Antibody variants against a Methylobacterium DUF4926 protein

A tryptophan stood out at this site on the DUF4926 domain-containing protein from Methylobacterium, set on a strand among small hydrophobic residues and many acidic ones. The binder was an antibody Fv, numbered here sequentially along each chain. All structures and binding outcomes came from computational prediction, and none was measured.

Target sequence: MPTTFVLAPDAPLAIRELDTARLLLEVTDDEGREVPAGSVGTVVGVWNQGEAYEVEFVTPFQALATVESGQLVRVSEATP

Starting Fv: VH: EVQLVESGGGVVQPGRSLRLSCAASGFPFKYKKMHWVRQAPGKGPEWVAVISKNGRLTHSADSVKGRFTISRDNSFNTLYLQMNSLGPEDTAVYYCARNLIFRLFVPSPEDDFFWGQGTLVTVSS VL: QSVLTQPPSVSGAPGQRVTISCTGSSSNIGEYSYVHWYQQLPGRAPKLLIFDNDERASGVPDRFSGSKSGTSASLAITGLQTEDEAYYYCQSKEIGSHALVFGGGTKVTVL

Predicted structure:
């Protein structure tokens, strides 16, 4: 840990590997299939400190998709 | 049948550049994350770089960051590695590999752990 | 150089059991991590042997088995045969990224 003082403002929680997340928009999975908006999956990879995520879904079908930041929210957050 | 065929290796002098290619067939290349992995003589593999399915997102090992650039052309099912400022420490067999990652709730497809046969890069004067 | 630690060599007589350890840390071999194992014959590319900690690849005899415990993984070969003489590598990934990590390799020698 550097010896600098850390101002302790709470940062927004980042989406991390193993977090559960909900799609805000439909996305295309690794097979070319449509995963509907509102689908809930698990983050299995994080690109570039949250620029995008690999998300694994079980419902409505088993899928893996790359989801851009802003196209999903962590489950602990309310969706509109 | 899944195939990954690397090419472009050879003997080069320090400071020079090479561009490696990996021709992919037998699978939907555009849907697969791809890696370059290298193996120096007598040593274990070392991960070099990864590229996302559409080519927009990349990540490289610190040892090659700034010198090597991974890219892909999904219309020609080809993965590339542009290697600049080569030094003797870059001498290795370079493999392309698909995906190399598991799925959490569904068994990983065995085919996601496939490696090409490699192309040798030798950096010497 | 290698992120995962393997013994440089192990040996056994035909018919014996050998094990190969693969030691990492909580940043690359954790509760939800998966370790994969490859066999490499001289002059050949690595070939998948065990994936997802303990699943055998197609065509791999049941005398090969894998396991994971804590921050370590293990490959066991029972009924050792002369064709098992090869290098063996473990692989996982860095948690929270797409960086792959490998062991330095273990030479299995059949006496």
């Amino acid at each position: 840990m550097p010896t600098t003082f850390v101002l302790a403002p709470d940062a927004p929680l980042a989406i991390r590997e193993l977090d559960t997340a909900r799609l805000l928009l439909e996305v295309t999975d690794d097979e070319g299939r449509e995963v509907p908006a509102g689908s809930v999956g698990t983050v299995v990879g994080v690109w570039n400190q949250g620029e995008a995520y690999e998300v694994e879904f079980v419902t409505p079908f088993q899928a893996l998709a790359t989801v851009e930041s802003g196209q999903l929210v962590r489950v602990s957050e309310a969706t509109p | 049948e899944v195939q990954l065929v690397e090419s472009g290796g050879g003997v080069v002098q320090p400071g020079r550049s090479l561009r490696l290619s990996c021709a992919a067939s037998g699978f939907p290349f555009k849907y697969k994350k791809m890696h370059w992995v290298r193996q120096a003589p007598g040593k274990g593999p070392e991960w070099v770089a990864v590229i996302s399915k559409n080519g927009r997102l990349t990540h490289s090992a610190d040892s090659v960051k700034g010198r090597f650039t991974i890219s892909r052309d999904n219309s020609f099912n080809t993965l590339y590695l542009q290697m600049n400022s080569l030094g003797p420490e870059d001498t290795a067999v370079y493999y392309c590999a698909r995906n190399l990652i598991f799925r959490l709730f569904v068994p990983s497809p065995e085919d996601d752990f496939f490696w090409g046969q490699g192309t040798l890069v030798t950096v010497s004067s | 150089q290698s992120v995962l630690t393997q013994p440089p060599s192990v040996s056994g007589a035909p018919g014996q059991r050998v094990t190969i350890s693969c030691t990492g840390s909580s940043s690359n071999i954790g509760e939800y991590s998966y370790v994969h194992w490859y066999q490499q014959l001289p002059g050949r590319a690595p070939k998948l042997l065990i994936f997802d900690n303990d699943e055998r690849a197609s065509g791999v005899p049941d005398r090969f088995s894998g396991s994971k415990s804590g921050t370590s993984a293990s490959l066991a070969i029972t009924g050792l045969q002369t064709e098992d003489e090869a290098y063996y590598y473990c692989q996982s990934k860095e948690i929270g990224s797409h960086a792959l990590v490998f062991g330095g390799g273990t030479k299995v020698t059949v006496l």

That tryptophan, target W47, was surrounded by heavy-chain K33, V50, S52 and L57 and light-chain H98. In CDR-H3, the backbone of heavy-chain residues 104 to 106 hydrogen-bonded to target E56. Salt bridges joined heavy-chain K53 to target D30, heavy-chain R56 to target E51 and E68, and light-chain K93 to target E17.

After light-chain G96Y, the first mutant was predicted to match the starting design in affinity. This CDR-L3 position kept its backbone hydrogen bond to target E17, and the new ring lay against that glutamate. Light-chain H98 also gained a bond to the backbone of target V46, but the additions brought no evident benefit, and glycine stayed.

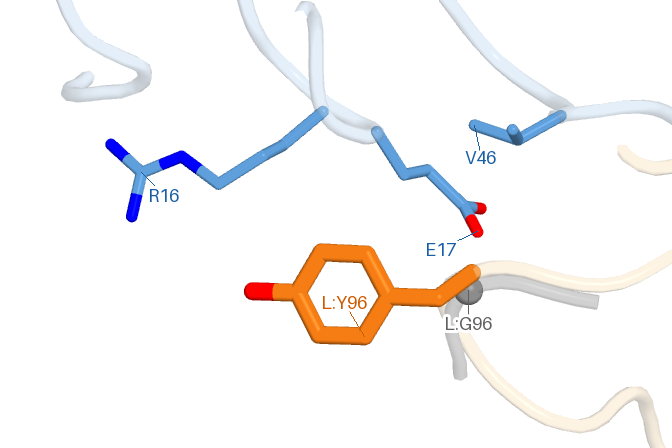
Light-chain G96Y near target R16, E17 and V46, with the old side chain in gray, the new one in orange and target residues in blue. Dashes in these pictures mark polar contacts in a single prediction; a bond that most other predictions lack is treated as absent in the text.

Heavy-chain K33L with L104Y was expected to raise affinity. In CDR-H1, the leucine kept contact with target W47 and reached E54. In CDR-H3, the tyrosine preserved the contacts with target L18, V44 and E56 while adding packing and a hydrogen bond to E17. Light-chain H98 also engaged target V46. The broader contact may have helped, though neither change could be credited alone. This became the best design so far.

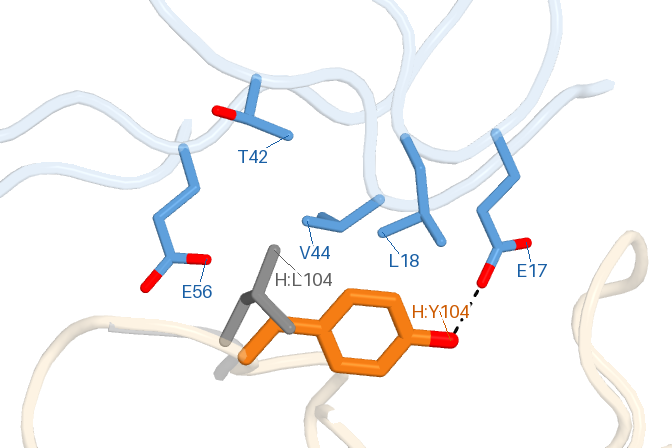
Heavy-chain L104Y among target E17, L18, V44 and E56.

With heavy-chain L33A, R56N and P107R, the modelled interface was plausibly as stable as before. Alanine lost the packing on target W47 and E54, asparagine gave up the CDR-H2 salt bridges to target E51 and E68, and arginine found no lasting partner where proline had grazed target Q62. The contacts did not explain why these losses cost so little. The mutant was set aside.

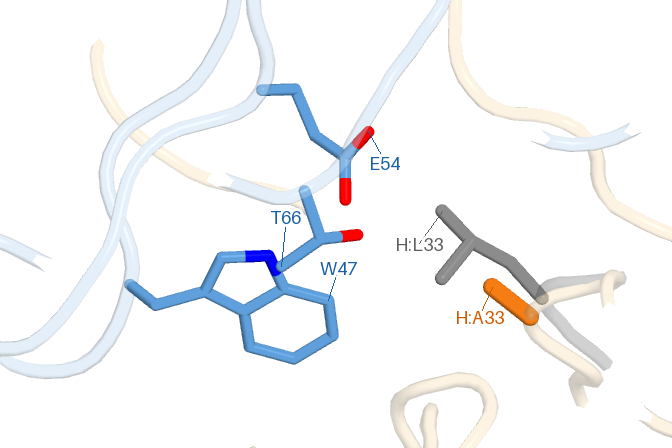
Heavy-chain L33A beside target W47, E54 and T66.

After heavy-chain Y104D with light-chain K93Y and I95D, the binder showed a large predicted loss in affinity relative to the best design so far. It could not be placed reliably on the target, so its contacts were unknown. All three original residues had touched target E17, the isoleucine only faintly. Removing a positive charge and adding two negative ones near that glutamate probably caused repulsion.

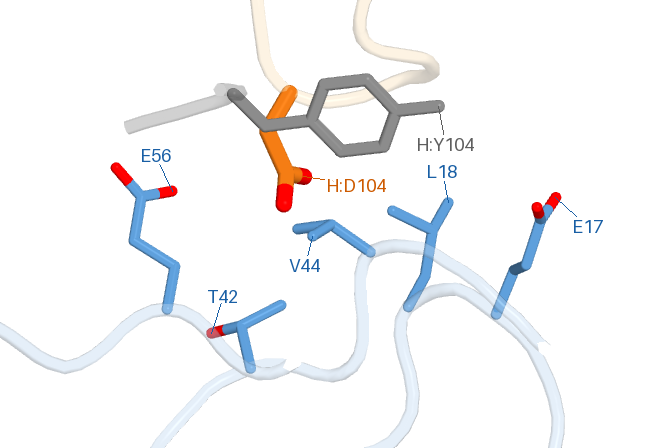
Heavy-chain Y104D with target E17, L18, V44 and E56.

Heavy-chain Y104F alone was expected to lower affinity. Phenylalanine kept the packing on target L18 and the backbone bond to E56 but lost E17 and V44, while light-chain H98 exchanged its contact with target V46 for E54. I inferred that an aromatic ring here needed the hydroxyl to anchor it, and tyrosine remained.

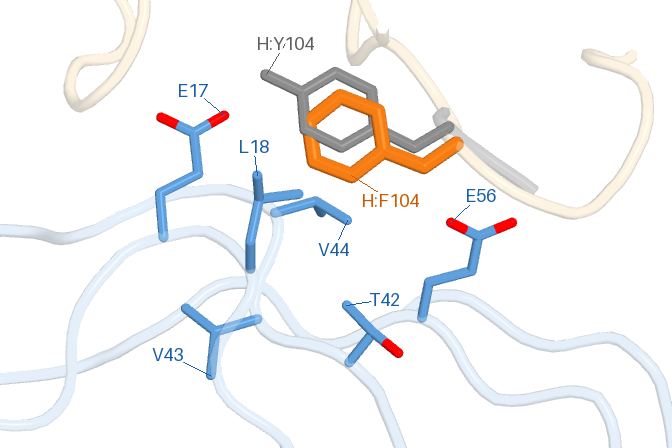
Heavy-chain Y104F near target E17, L18, V44 and E56.

The computed interface after heavy-chain F102Y and Y104L with light-chain H98N was about as stable as that of the best design so far. Heavy-chain Y102 only brushed target V44, where phenylalanine had rested on V44 and E54, and heavy-chain L104 retained just its backbone bond to target E56. The asparagine touched target W47 but lost G45 and V46. Heavy-chain F105 gained target V58, though that hardly accounted for the even result. None of the changes was kept.

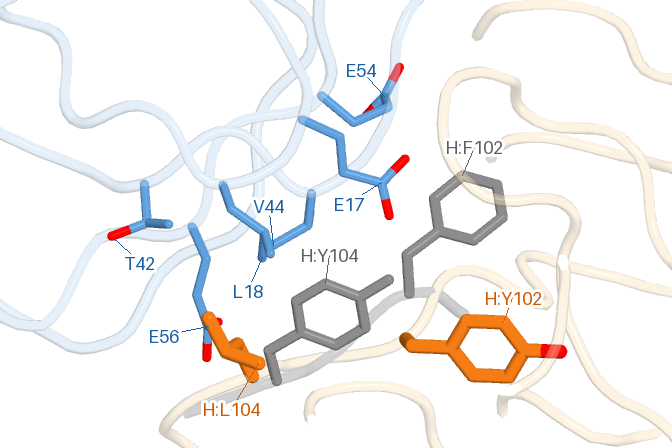
Heavy-chain Y104L and F102Y with target E17, L18, V44, E54 and E56.

After light-chain H98Y, the binder was predicted to lose affinity, and histidine stayed. Tyrosine still covered target G45, V46 and W47, reached E54 and hydrogen-bonded to W47. However, the bond to the target V46 backbone disappeared, and light-chain Y32 came away from target L18. The larger ring may have held the light chain in a poorer position.

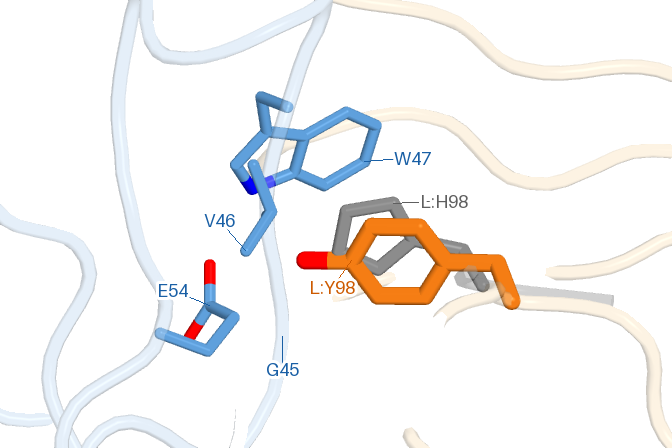
Light-chain H98Y against target G45, V46, W47 and E54.

Heavy-chain L33I with P109D was expected to leave affinity intact. Isoleucine met target W47 and E54 as leucine had. The CDR-H3 proline had made no lasting contact, and its replacement put a negative charge near target E31, which was apparently tolerated in this pairing. The best design so far was unchanged.

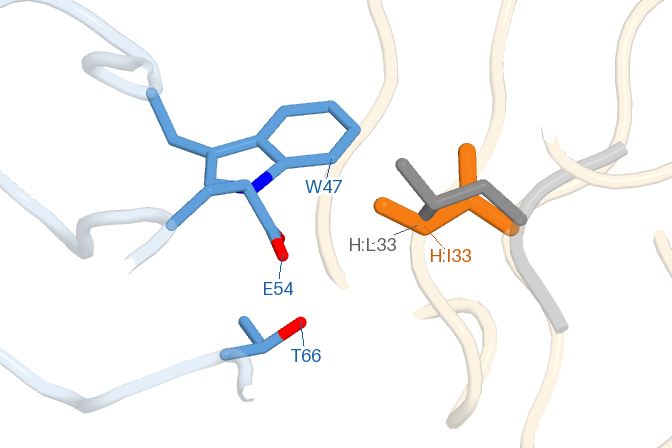
Heavy-chain L33I beside target W47, E54 and T66.

With heavy-chain L57I and light-chain H98Y, the modelled interface was far less stable, and both were dropped. In CDR-H2, isoleucine held target W47 but lost E51. The tyrosine again gave up the bond to the target V46 backbone, this time bonding to W47 and E54. Since the tyrosine alone had done less harm, the isoleucine seemed to compound a poor fit that extra hydrogen bonds could not rescue.

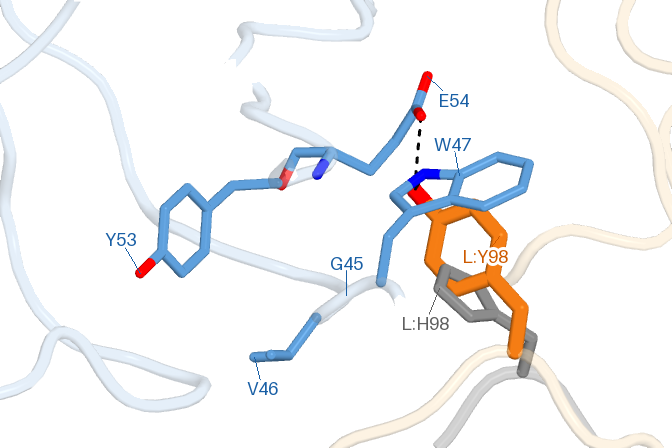
Light-chain H98Y with target G45, V46, W47, Y53 and E54.

After light-chain H98V, the binder showed a predicted gain in affinity over the best design so far. Valine sat on target G45 and W47 and gave up histidine's contacts with V46, whose backbone now bonded directly to that of light-chain S97. Heavy-chain L57 also reached target A52, and the backbone of heavy-chain T58 bonded to target N48. A compact hydrophobic side chain probably let the neighbouring loops settle against the strand. The valine was carried forward.

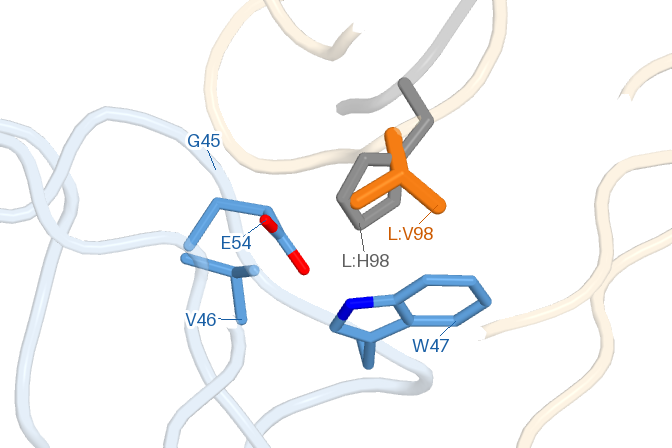
Light-chain H98V against target G45, V46, W47 and E54.

Heavy-chain L33S, I101T and F105L together were expected to preserve affinity. Serine barely reached target W47, on which leucine had packed, and threonine lost isoleucine's faint contact with target L64. Heavy-chain L105 reproduced the packing on target T42 and E56 and the backbone bond, suggesting that a ring was dispensable there. The mutant was not adopted.

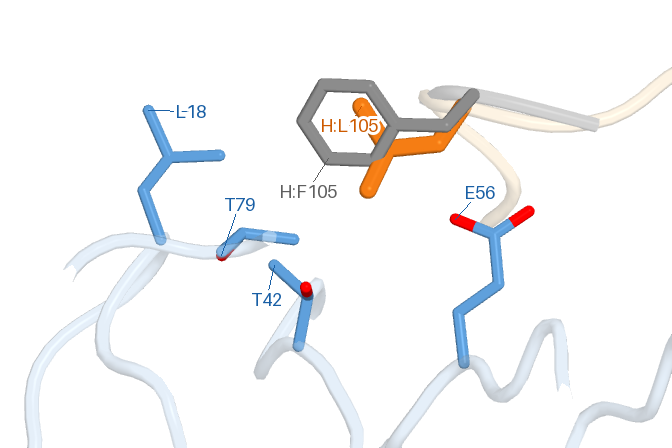
Heavy-chain F105L near target L18, T42 and E56.

After heavy-chain N99L, the predicted interface was plausibly as stable as before. Neither side chain at this CDR-H3 position made a persistent contact with the target, which fitted the result, and the change was not taken up.

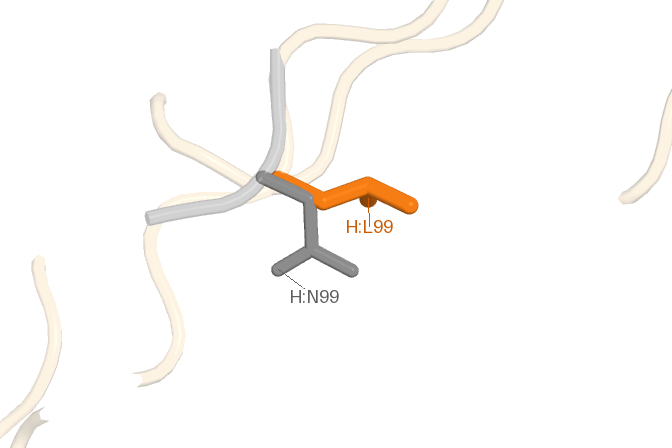
Heavy-chain N99L, with no target residue close enough to be drawn.

With light-chain I95K, the binder showed parity in computed affinity with the best design so far. A lysine might have paired with target E17, but it only skimmed that residue, as isoleucine had. Nearness to an acid did not ensure a salt bridge, and isoleucine stayed.

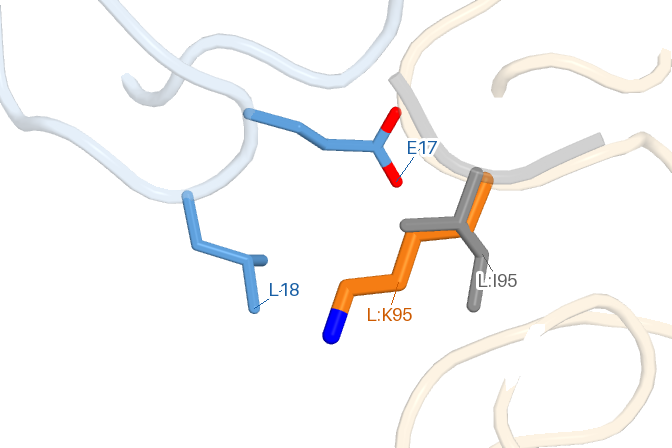
Light-chain I95K near target E17 and L18.

Heavy-chain L33K, N99L and Y104L together were expected to raise affinity, and this mutant became the best design so far. Lysine traded leucine's packing on target W47 for salt bridges to D30 and E54. Heavy-chain L104 lost the tyrosine's contacts with target E17, L18 and V44, keeping the backbone bond to E56. Meanwhile, heavy-chain R103 switched its salt bridge from target D30 to E56, and heavy-chain D112 no longer lay near the like charge of target D30.

Better charge pairing was a likely explanation, though no single change could claim it. The same lysine had made neither bridge in the starting design, so its role apparently depended on its surroundings.

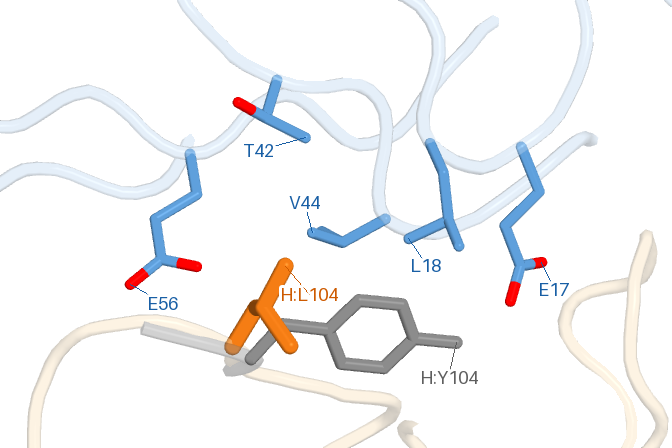
Heavy-chain Y104L among target E17, L18, V44 and E56.

The modelled interface after heavy-chain K33R and R56K was plausibly less stable, and neither was kept. Arginine preserved the bridges to target D30 and E54 and added a hydrogen bond to T66. The shorter heavy-chain K56 lost target E68, however, and heavy-chain K32 lost its bridge to target E31. Either change could have been responsible, particularly since an earlier mutant had tolerated losing heavy-chain R56.

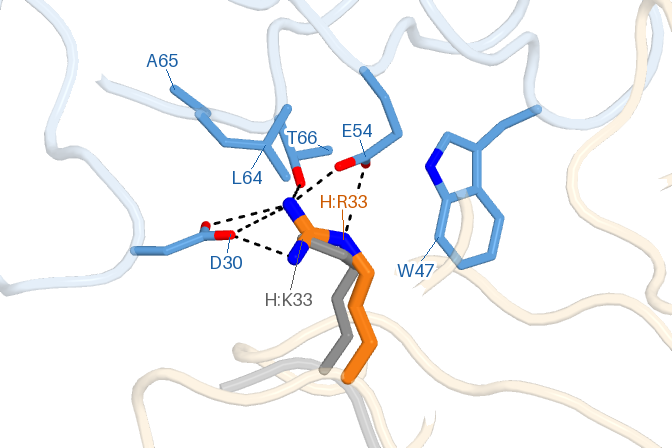
Heavy-chain K33R with target D30, W47, E54 and T66.

Heavy-chain L57I with L104I was expected to leave affinity much as it was. The first isoleucine retained target W47, E51 and A52 and added E68, while the second kept the backbone bond to target E56 and added packing on V44. Heavy-chain I57 was therefore acceptable in this setting, but the extra contacts gave no clear advantage, and both leucines stayed.

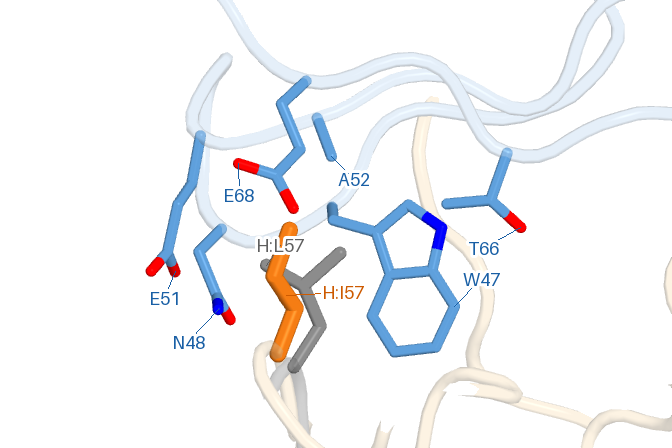
Heavy-chain L57I near target W47, E51, A52 and E68.

The best design overall was the mutant that combined heavy-chain L33K, N99L and Y104L with the inherited light-chain H98V. Two of those changes restored starting residues, so it differed from the start only by heavy-chain N99L and light-chain H98V. Its interface was modelled with confidence, and its predicted binding was far better than that of the starting design.

Final Fv: VH: EVQLVESGGGVVQPGRSLRLSCAASGFPFKYKKMHWVRQAPGKGPEWVAVISKNGRLTHSADSVKGRFTISRDNSFNTLYLQMNSLGPEDTAVYYCARLLIFRLFVPSPEDDFFWGQGTLVTVSS VL: QSVLTQPPSVSGAPGQRVTISCTGSSSNIGEYSYVHWYQQLPGRAPKLLIFDNDERASGVPDRFSGSKSGTSASLAITGLQTEDEAYYYCQSKEIGSVALVFGGGTKVTVL

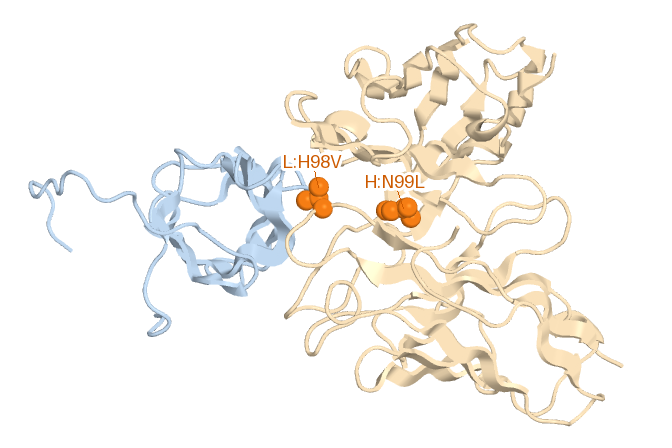
The whole final complex, with the target in pale blue, the binder in pale orange and side chains that differ from the start as orange spheres.

The predictions favored a close hydrophobic fit around target W47, supplied by heavy-chain V50 and an aliphatic residue at heavy-chain 57, alongside heavy-chain S52 and H59, with a compact valine at light-chain 98. They also favored keeping the backbone of heavy-chain 104 to 106 on target E56. Leucine or isoleucine served at heavy-chain 104, as did tyrosine in an earlier setting, and phenylalanine or leucine served at heavy-chain 105.

Around that core, the preferred design met the target's acids with positive charges: heavy-chain K32, K33, K53, R56 and R103, and light-chain K93. The predictions argued against tyrosine at light-chain 98, phenylalanine at heavy-chain 104, the paired lysine and arginine swap at heavy-chain 33 and 56, and an acidic patch facing target E17. Fit and charge pairing appeared to matter more than simply adding contacts.